# Design review: a nanobody against a MerR family transcriptional regulator

The starting design is a 115-residue nanobody that sets all three CDR loops against a mostly helical surface of its target, a MerR family transcriptional regulator.

Target sequence: MEYSIGQAAEATGMTAPTLRYYENEGLLTARRHPSGRRYYSDDDLLWLQFIHHMRSTDMPVADLSRYVSLRRRGVEGAEGELLEIMRKHERHLTEKLAHYQTNLDLVRHKISMYEDQLKGRDADLFELYKECRCDDKAGVPGESPQCGSDSADVSSRDAQLLQTGESRGSSAL

Starting design: QLQLVESGGGLVQAGGSMRLSCAASRNFGPFLNGWHRQAPGKQRELVAKILNSLTEYADSVKGRFTISRDNTKNTVYLQMNSLKVEDTAVYYCAAKGDGEEQIYWGQGTQVTVSS

The two are predicted to dock like this:
Amino acid sequence: MEYSIGQAAEATGMTAPTLRYYENEGLLTARRHPSGRRYYSDDDLLWLQFIHHMRSTDMPVADLSRYVSLRRRGVEGAEGELLEIMRKHERHLTEKLAHYQTNLDLVRHKISMYEDQLKGRDADLFELYKECRCDDKAGVPGESPQCGSDSADVSSRDAQLLQTGESRGSSAL
Amino acid sequence: QLQLVESGGGLVQAGGSMRLSCAASRNFGPFLNGWHRQAPGKQRELVAKILNSLTEYADSVKGRFTISRDNTKNTVYLQMNSLKVEDTAVYYCAAKGDGEEQIYWGQGTQVTVSS
Repeated sequence: MEYSIGQAAEATGMTAPTLRYYENEGLLTARRHPSGRRYYSDDDLLWLQFIHHMRSTDMPVADLSRYVSLRRRGVEGAEGELLEIMRKHERHLTEKLAHYQTNLDLVRHKISMYEDQLKGRDADLFELYKECRCDDKAGVPGESPQCGSDSADVSSRDAQLLQTGESRGSSAL
Repeated sequence: QLQLVESGGGLVQAGGSMRLSCAASRNFGPFLNGWHRQAPGKQRELVAKILNSLTEYADSVKGRFTISRDNTKNTVYLQMNSLKVEDTAVYYCAAKGDGEEQIYWGQGTQVTVSS
């Protein structure tokens, strides 16, 4: 099957400028009709997807260009160098994954912390409501109730009680 | 190595329906999948292929067969409706990875359509 540049871009999730960029960098050799119009085969799309995956994960253009050059000449005799290029990128990806995992763990910690603070704030508001005599200030219309406006920290004990989840059934574990 | 295992073949009456499945042993990203078939004494022929949103069908099955892929299960399907005796063949799953020239083939599954 033959694809236009627009069809190739749509099928691969790339833009036509990105396809042209890869061609200009020598990572893909454009196929052309005698009229000069570009077309892409299924194999060209598979090759484009490979190139795009490597570039989107920061494989250096030089390393990818070398890989492409070796593959164009055939794999025989080049397996060791092709393997080392991929192993270098595997190490790079492994390092990136570790960094993302560290950040994900940090974000999850922050989420848990704020979830606990919200639960403690709800519990504190409930207790303050029961104990707080919200006295209206005489003659001050529109002023907020005096109870519960303090931003001071709630004790860590109250936060811990809310985090157990077993006592109220509300903590959807 | 990547392994492809077909299932779902068997005997069906003309006009019936059947779904073939092809499970891959691992996920290795987007790739070209195809179903081929070989009737006795004939060459293996492409039935359907899928690459992302692009599908292609042999003229003889167009409108009756549907190829689809479930990436979460690493499985490609061929839904075959309005089956004809001429659809009788061994059906093979094929896959070709991004930037690869090697085609991986399944073992084949027999589909027999009786009149």

All structures and binding effects here are computed, not measured. Numbering is sequential along each chain, not by an antibody scheme.

In CDR1, Leu32 rests on target Leu46. In CDR2, Leu51 meets target Leu45, Leu54 covers target Tyr3 and Ala11, and Asn52 hydrogen-bonds to target Gln49 and the Ala11 backbone. Binder Lys49 and Lys96 form salt bridges with target Asp42 and Asp43, respectively. In CDR3, Asp98 reaches target Gln49, Phe50 and His53, while the Gly99 backbone bonds to target Leu46 and Arg71. Each step mutates the baseline, meaning the best design so far.

## Step 1: Pro30Tyr + Glu56Val

Pro30 grazes target Gln49 and His53, while Glu56 lies against target Met1, close to the like charge of Asp42. My read on this pair is a predicted gain in affinity, and it becomes the baseline.

Tyr30 makes a backbone hydrogen bond to target Gln49, and Val56 keeps the Met1 contact. Relief of charge repulsion is a plausible reason, though neither mutation is tested alone.

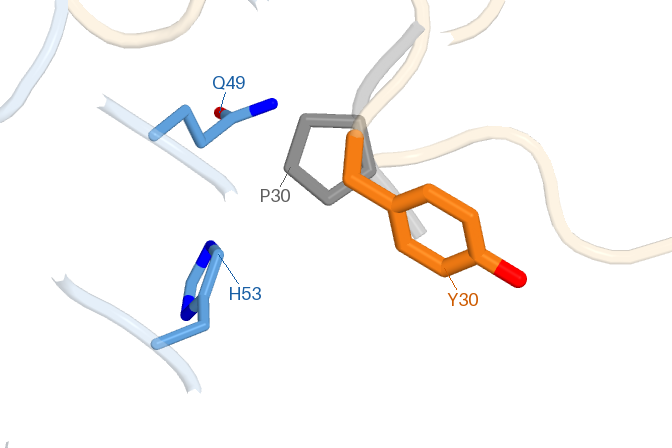
Pro30Tyr beside target Gln49 and His53, with the old side chain gray, the new one orange and target residues blue. In every panel, a dashed line is a polar contact in that particular model; the description keeps to bonds found in a majority of the models.

## Step 2: Lys49Phe + Ser53Tyr

Lys49 bonds to target Tyr3 and pairs with Asp42, and Ser53 bonds to the target's Glu10 backbone. The combination is a large predicted loss for binding, so the baseline stays.

No reliable pose emerges. Phenylalanine cannot replace lysine's polar interactions, which may explain the loss, but the bulk of Tyr53 could also contribute.

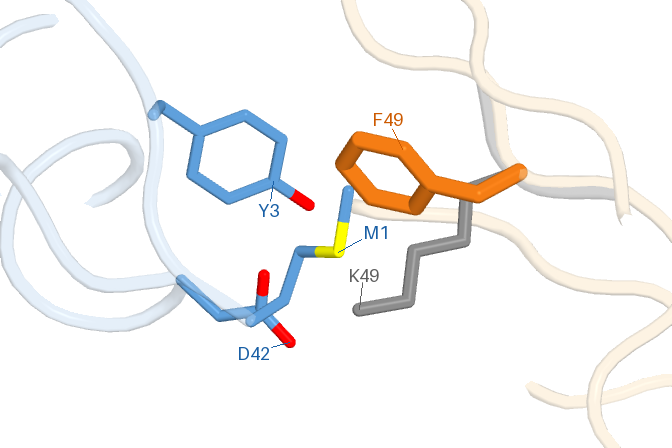
Lys49Phe laid onto the baseline's pose, with target Met1, Tyr3 and Asp42.

## Step 3: Leu32Asn + Asn52Met + Lys96Trp

Leu32 touches target Asp42 and Leu46, Asn52 bonds to target Ala11 and Gln49, and Lys96 pairs with target Asp43. This variant's predicted affinity sinks far below the baseline, and it is dropped.

Its placement is too uncertain to read contacts from. It gives up a hydrophobic side chain, an amide and a positive charge together, and any of them could matter.

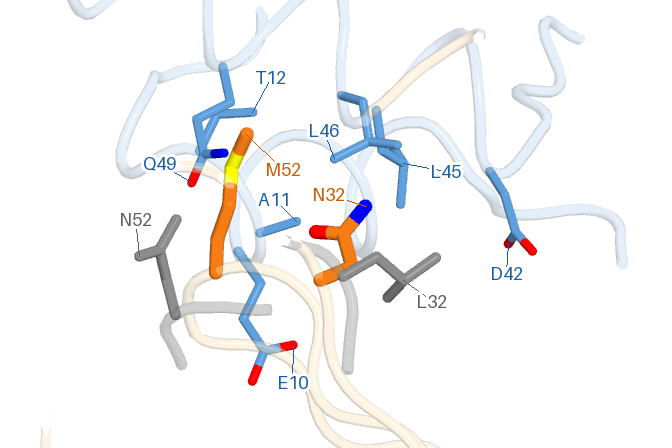
Asn52Met and Leu32Asn overlaid on the baseline's pose, with target Glu10, Ala11, Thr12, Asp42, Leu45, Leu46 and Gln49.

## Step 4: Asn33Val + Gly99Tyr

Asn33 has no consistent target contact, and Gly99 now only brushes target Arg71. Against the target, the variant is predicted to perform better than the baseline, and both mutations carry forward.

Tyr99 lies against target Asp43 and Trp47 and hydrogen-bonds to Arg71, which also gains a salt bridge from binder Glu100. Val33 still makes no steady contact. The benefit could come from the new CDR3 contacts, from valine steadying the binder's structure, or both.

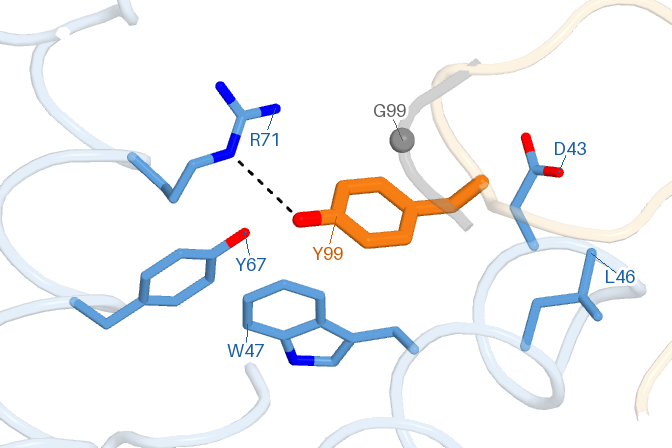
Gly99Tyr with target Asp43, Leu46, Trp47, Tyr67 and Arg71.

## Step 5: Tyr30Ile + Leu32Gly

Tyr30 bonds through its backbone to target Gln49, and Leu32 leans on target Asp42. Placed in the baseline, these mutations shift predicted binding sharply for the worse and are not kept.

Neither new residue holds a target contact, and binder Tyr99 loses its bond to Arg71. Glycine removes the leucine's packing surface and may also loosen CDR1.

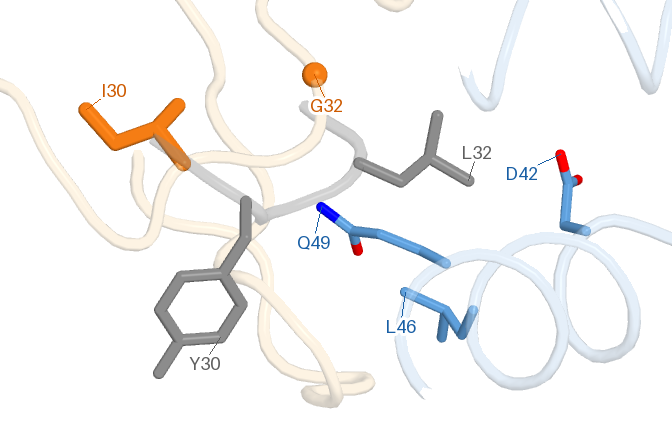
Tyr30Ile and Leu32Gly with target Asp42, Leu46 and Gln49.

## Step 6: Leu32Lys + Asp98Phe

Leu32 contacts target Asp42, while Asp98 only skims target Leu46. I read this pair as a large loss in predicted affinity, so the baseline stands.

The variant has no dependable pose. Lysine might seem suited to a nearby aspartate, but position 32 may need nonpolar packing instead. Phe98 could also be responsible.

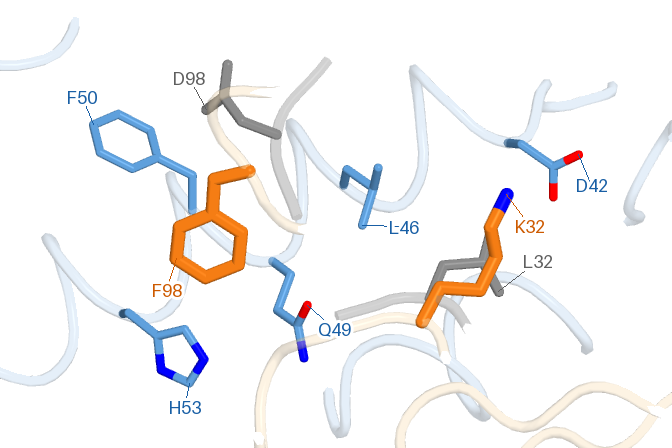
Asp98Phe and Leu32Lys with target Asp42, Leu46, Gln49, Phe50 and His53.

## Step 7: Leu51Met + Tyr99Gly

Leu51 touches target Ala11, and Tyr99 engages target Asp43, Trp47 and Arg71. The pair is roughly binding-neutral in the prediction and is not adopted.

Met51 spreads across target Ala11, Leu45, Leu46 and Gln49, and the Gly99 backbone bonds to target Arg71. Binder Asn52 loses its hydrogen bonds. Either methionine's wider packing offsets the losses, or Tyr99 matters less than its contacts suggest.

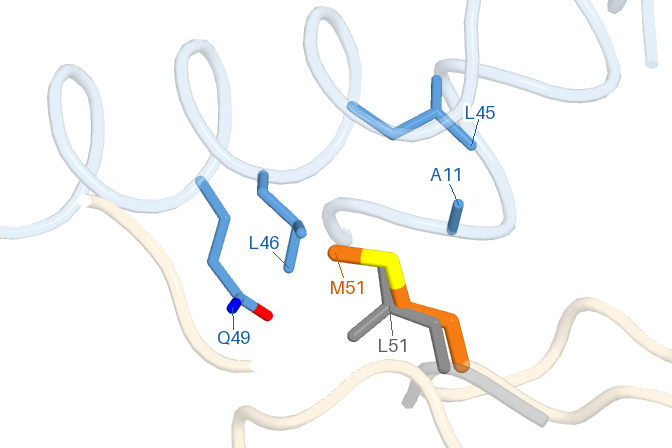
Leu51Met with target Ala11, Leu45, Leu46 and Gln49.

## Step 8: Lys49Arg + Tyr99Phe

Lys49 holds target Tyr3 and Asp42, while Tyr99 meets target Asp43, Trp47 and Arg71. The variant's modelled affinity falls below the baseline, which remains in place.

Arg49 keeps lysine's interactions. Phe99 settles against target Trp47, Phe50, Tyr67 and Arg71, while binder Glu100 loses its salt bridge. That bridge may play a part, as may arginine's larger head group, but the contacts give no clear cause.

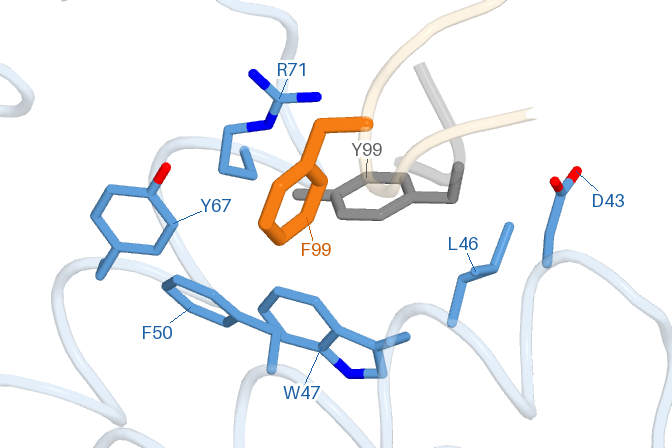
Tyr99Phe with target Asp43, Leu46, Trp47, Phe50, Tyr67 and Arg71.

## Step 9: Tyr30Thr + Tyr99Glu

Tyr30 offers target Gln49 a backbone bond, and Tyr99 spans target Asp43, Trp47 and Arg71. This variant is expected to perform on par with the baseline and does not replace it.

Thr30 keeps the backbone bond and adds packing against Gln49. Glu99 takes over the salt bridge to target Arg71 from binder Glu100, which looks like an even exchange.

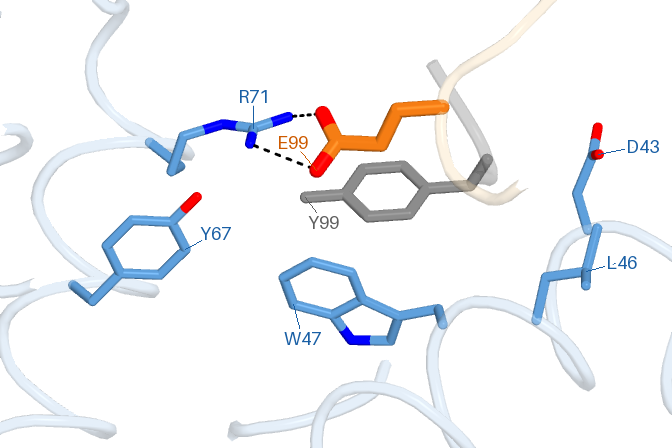
Tyr99Glu with target Asp43, Leu46, Trp47, Tyr67 and Arg71.

## Step 10: Tyr30Ser + Leu54Asn + Lys96Tyr

Tyr30 bonds to target Gln49, Leu54 covers target Tyr3, Gln7, Glu10 and Ala11, and Lys96 contacts target Asp43 and Leu46. Introduced into the baseline, the trio shifts computed binding very unfavorably and is discarded.

No trustworthy pose is found. Likely causes are a polar residue replacing the well-packed Leu54 and the missing charge at 96, though their effects cannot be separated.

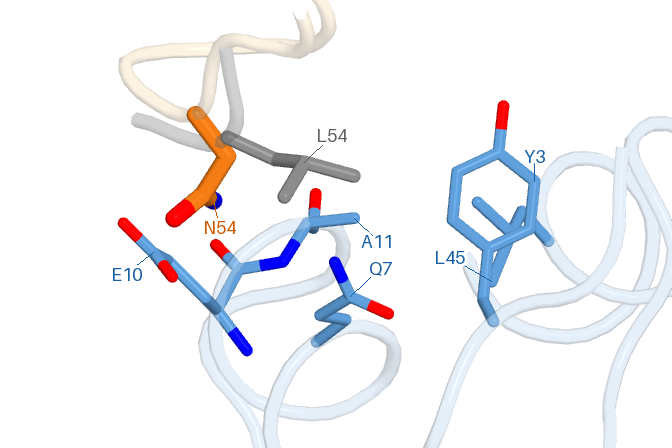
Leu54Asn laid onto the baseline's pose, with target Tyr3, Gln7, Glu10, Ala11 and Leu45.

## Step 11: Leu51Tyr + Glu100Asp

Leu51 sits on target Ala11, and Glu100 both lies against target Arg71 and pairs with its charge. My read here is a loss in predicted affinity, leaving the baseline unchanged.

Tyr51 reaches target Ala11, Leu45 and Leu46 and bonds to Gln49, while Asp100 keeps the salt bridge. However, binder Tyr30 and Lys49 lose their hydrogen bonds to target Gln49 and Tyr3. The aromatic ring may gain its contacts by displacing its neighbors.

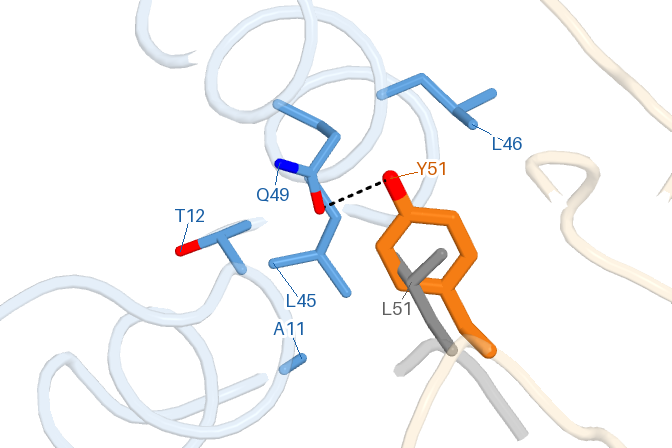
Leu51Tyr with target Ala11, Thr12, Leu45, Leu46 and Gln49.

## Step 12: Tyr30Ile + Tyr99Gly

Tyr30 has its backbone bond to target Gln49, and Tyr99 contacts target Asp43, Trp47 and Arg71. This pair is computed to be about binding-neutral, so the baseline holds.

Ile30 preserves the bond. Gly99 scarcely reaches the target, but binder Asp98 now meets target Leu46 and Trp47, perhaps compensating. Neither tyrosine appears essential, and tolerance of Ile30 here points to Leu32Gly as the likelier problem in step 5.

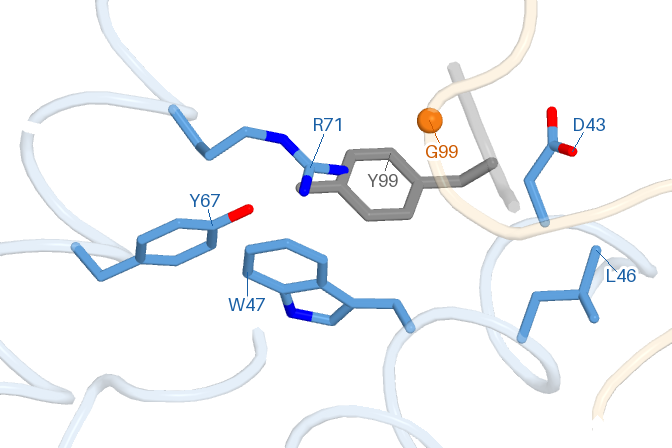
Tyr99Gly with target Asp43, Leu46, Trp47, Tyr67 and Arg71.

## Step 13: Lys96His + Gly97Trp

Lys96 pairs with target Asp43 and rests on Leu46, which binder Gly97 only grazes. The variant's predicted affinity drops below the baseline, and it is set aside.

His96 keeps the Leu46 contact but not the salt bridge, and Trp97 adds almost no contact. Histidine is shorter than lysine and mostly uncharged, so it probably complements Asp43 poorly.

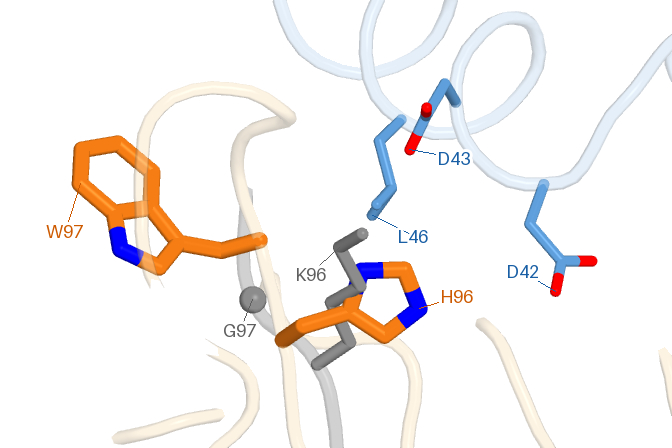
Lys96His and Gly97Trp with target Asp42, Asp43 and Leu46.

## Step 14: Leu32Gln + Asp98Leu

Leu32 lies against target Asp42, and Asp98 lightly touches target Leu46. Against the target, the variant is predicted to perform far worse than the baseline and is not retained.

Gln32 contacts target Leu46 and bonds to Gln49, and Leu98 finds target Phe50. Binder Tyr30 and Asn52 lose their own bonds to Gln49. Another severe loss involving Leu32 suggests that leucine helps seat the binder, although it has never been changed alone.

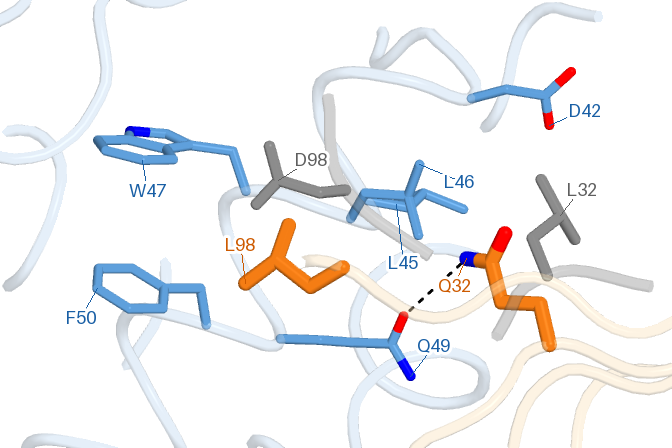
Leu32Gln and Asp98Leu with target Asp42, Leu45, Leu46, Trp47, Gln49 and Phe50.

## Step 15: Leu51Tyr + Asn52Thr

Both original residues touch target Ala11, and Asn52 bonds to its backbone and to target Gln49. Placed in the baseline, the pair moves modelled binding unfavorably and is left behind.

Tyr51 contacts target Ala11 and Leu45 and bonds to Asp42, while Thr52 keeps asparagine's bonding partners. Binder Leu32 loses its contact with Asp42. As in step 11, tyrosine may be too bulky for position 51.

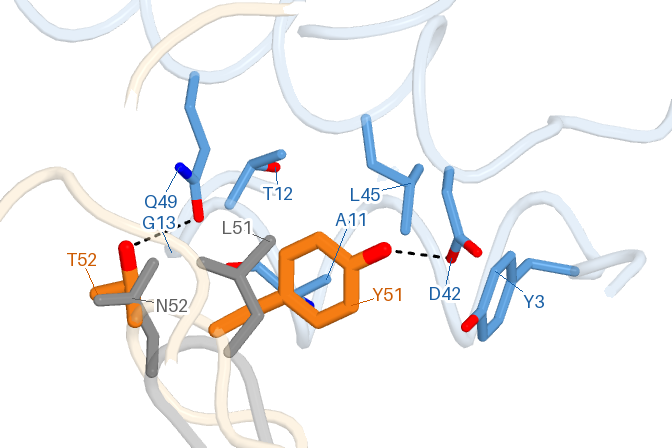
Asn52Thr and Leu51Tyr with target Tyr3, Ala11, Thr12, Gly13, Asp42, Leu45 and Gln49.

## Step 16: Ser53Lys + Asp98Glu + Tyr99Gly

Ser53 bonds to the target's Glu10 backbone, Asp98 skims target Leu46, and Tyr99 engages target Asp43, Trp47 and Arg71. My read on this trio is a predicted gain in affinity, and it becomes the baseline.

Lys53 lies along target Glu10, with a hydrogen bond between their backbones. Glu98 rests on target Leu46 and Trp47 and forms a salt bridge with Arg71. Binder Asn52 trades its earlier hydrogen bonds for one to the Glu10 backbone. Since variants with Tyr99Gly are neutral in steps 7 and 12, the longer side chains at 53 and 98 are plausible contributors, though neither is isolated.

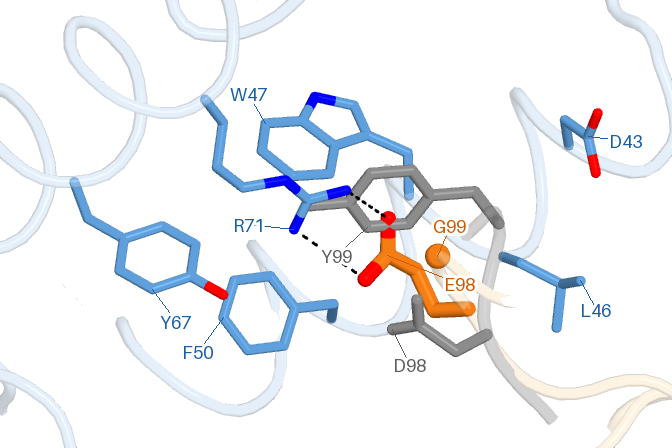
Tyr99Gly and Asp98Glu with target Asp43, Leu46, Trp47, Phe50, Tyr67 and Arg71.

## The resulting design

The step 16 variant is the best overall: QLQLVESGGGLVQAGGSMRLSCAASRNFGYFLVGWHRQAPGKQRELVAKILNKLTVYADSVKGRFTISRDNTKNTVYLQMNSLKVEDTAVYYCAAKGEGEEQIYWGQGTQVTVSS

It differs from the start by Pro30Tyr + Asn33Val + Ser53Lys + Glu56Val + Asp98Glu, with position 99 back at glycine. It is predicted to bind far better than the starting design, and its interface is modelled with confidence.

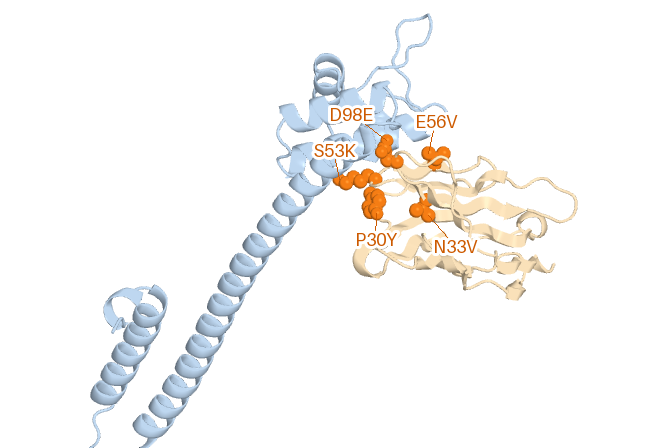
The whole final complex, with the target pale blue, the binder pale orange and side chains that differ from the start as orange spheres.

## What this target wants from a binder

The predictions favor lysines at binder positions 49 and 96, facing target Asp42 and Asp43. Around them, they favor aliphatic packing: Leu32 on target Asp42 and Leu46, Leu54 on the target patch of Tyr3, Gln7, Glu10 and Ala11, and leucine or perhaps methionine at 51. Asparagine is preferred at 52, although its bonding partners can shift.

At the edges, the best predicted combination has an uncharged Val56 by target Met1, Lys53 along target Glu10, and Glu98 reaching across target Leu46 and Trp47 to Arg71. Binder positions 30 and 99 accept varied side chains.

Because mutations always come in groups, each preference is an inference. With that limit, the predictions argue against glycine or polar residues at 32, tyrosine at 51, a polar residue at 54, an acid close to target Asp42, and replacing Lys49 or Lys96.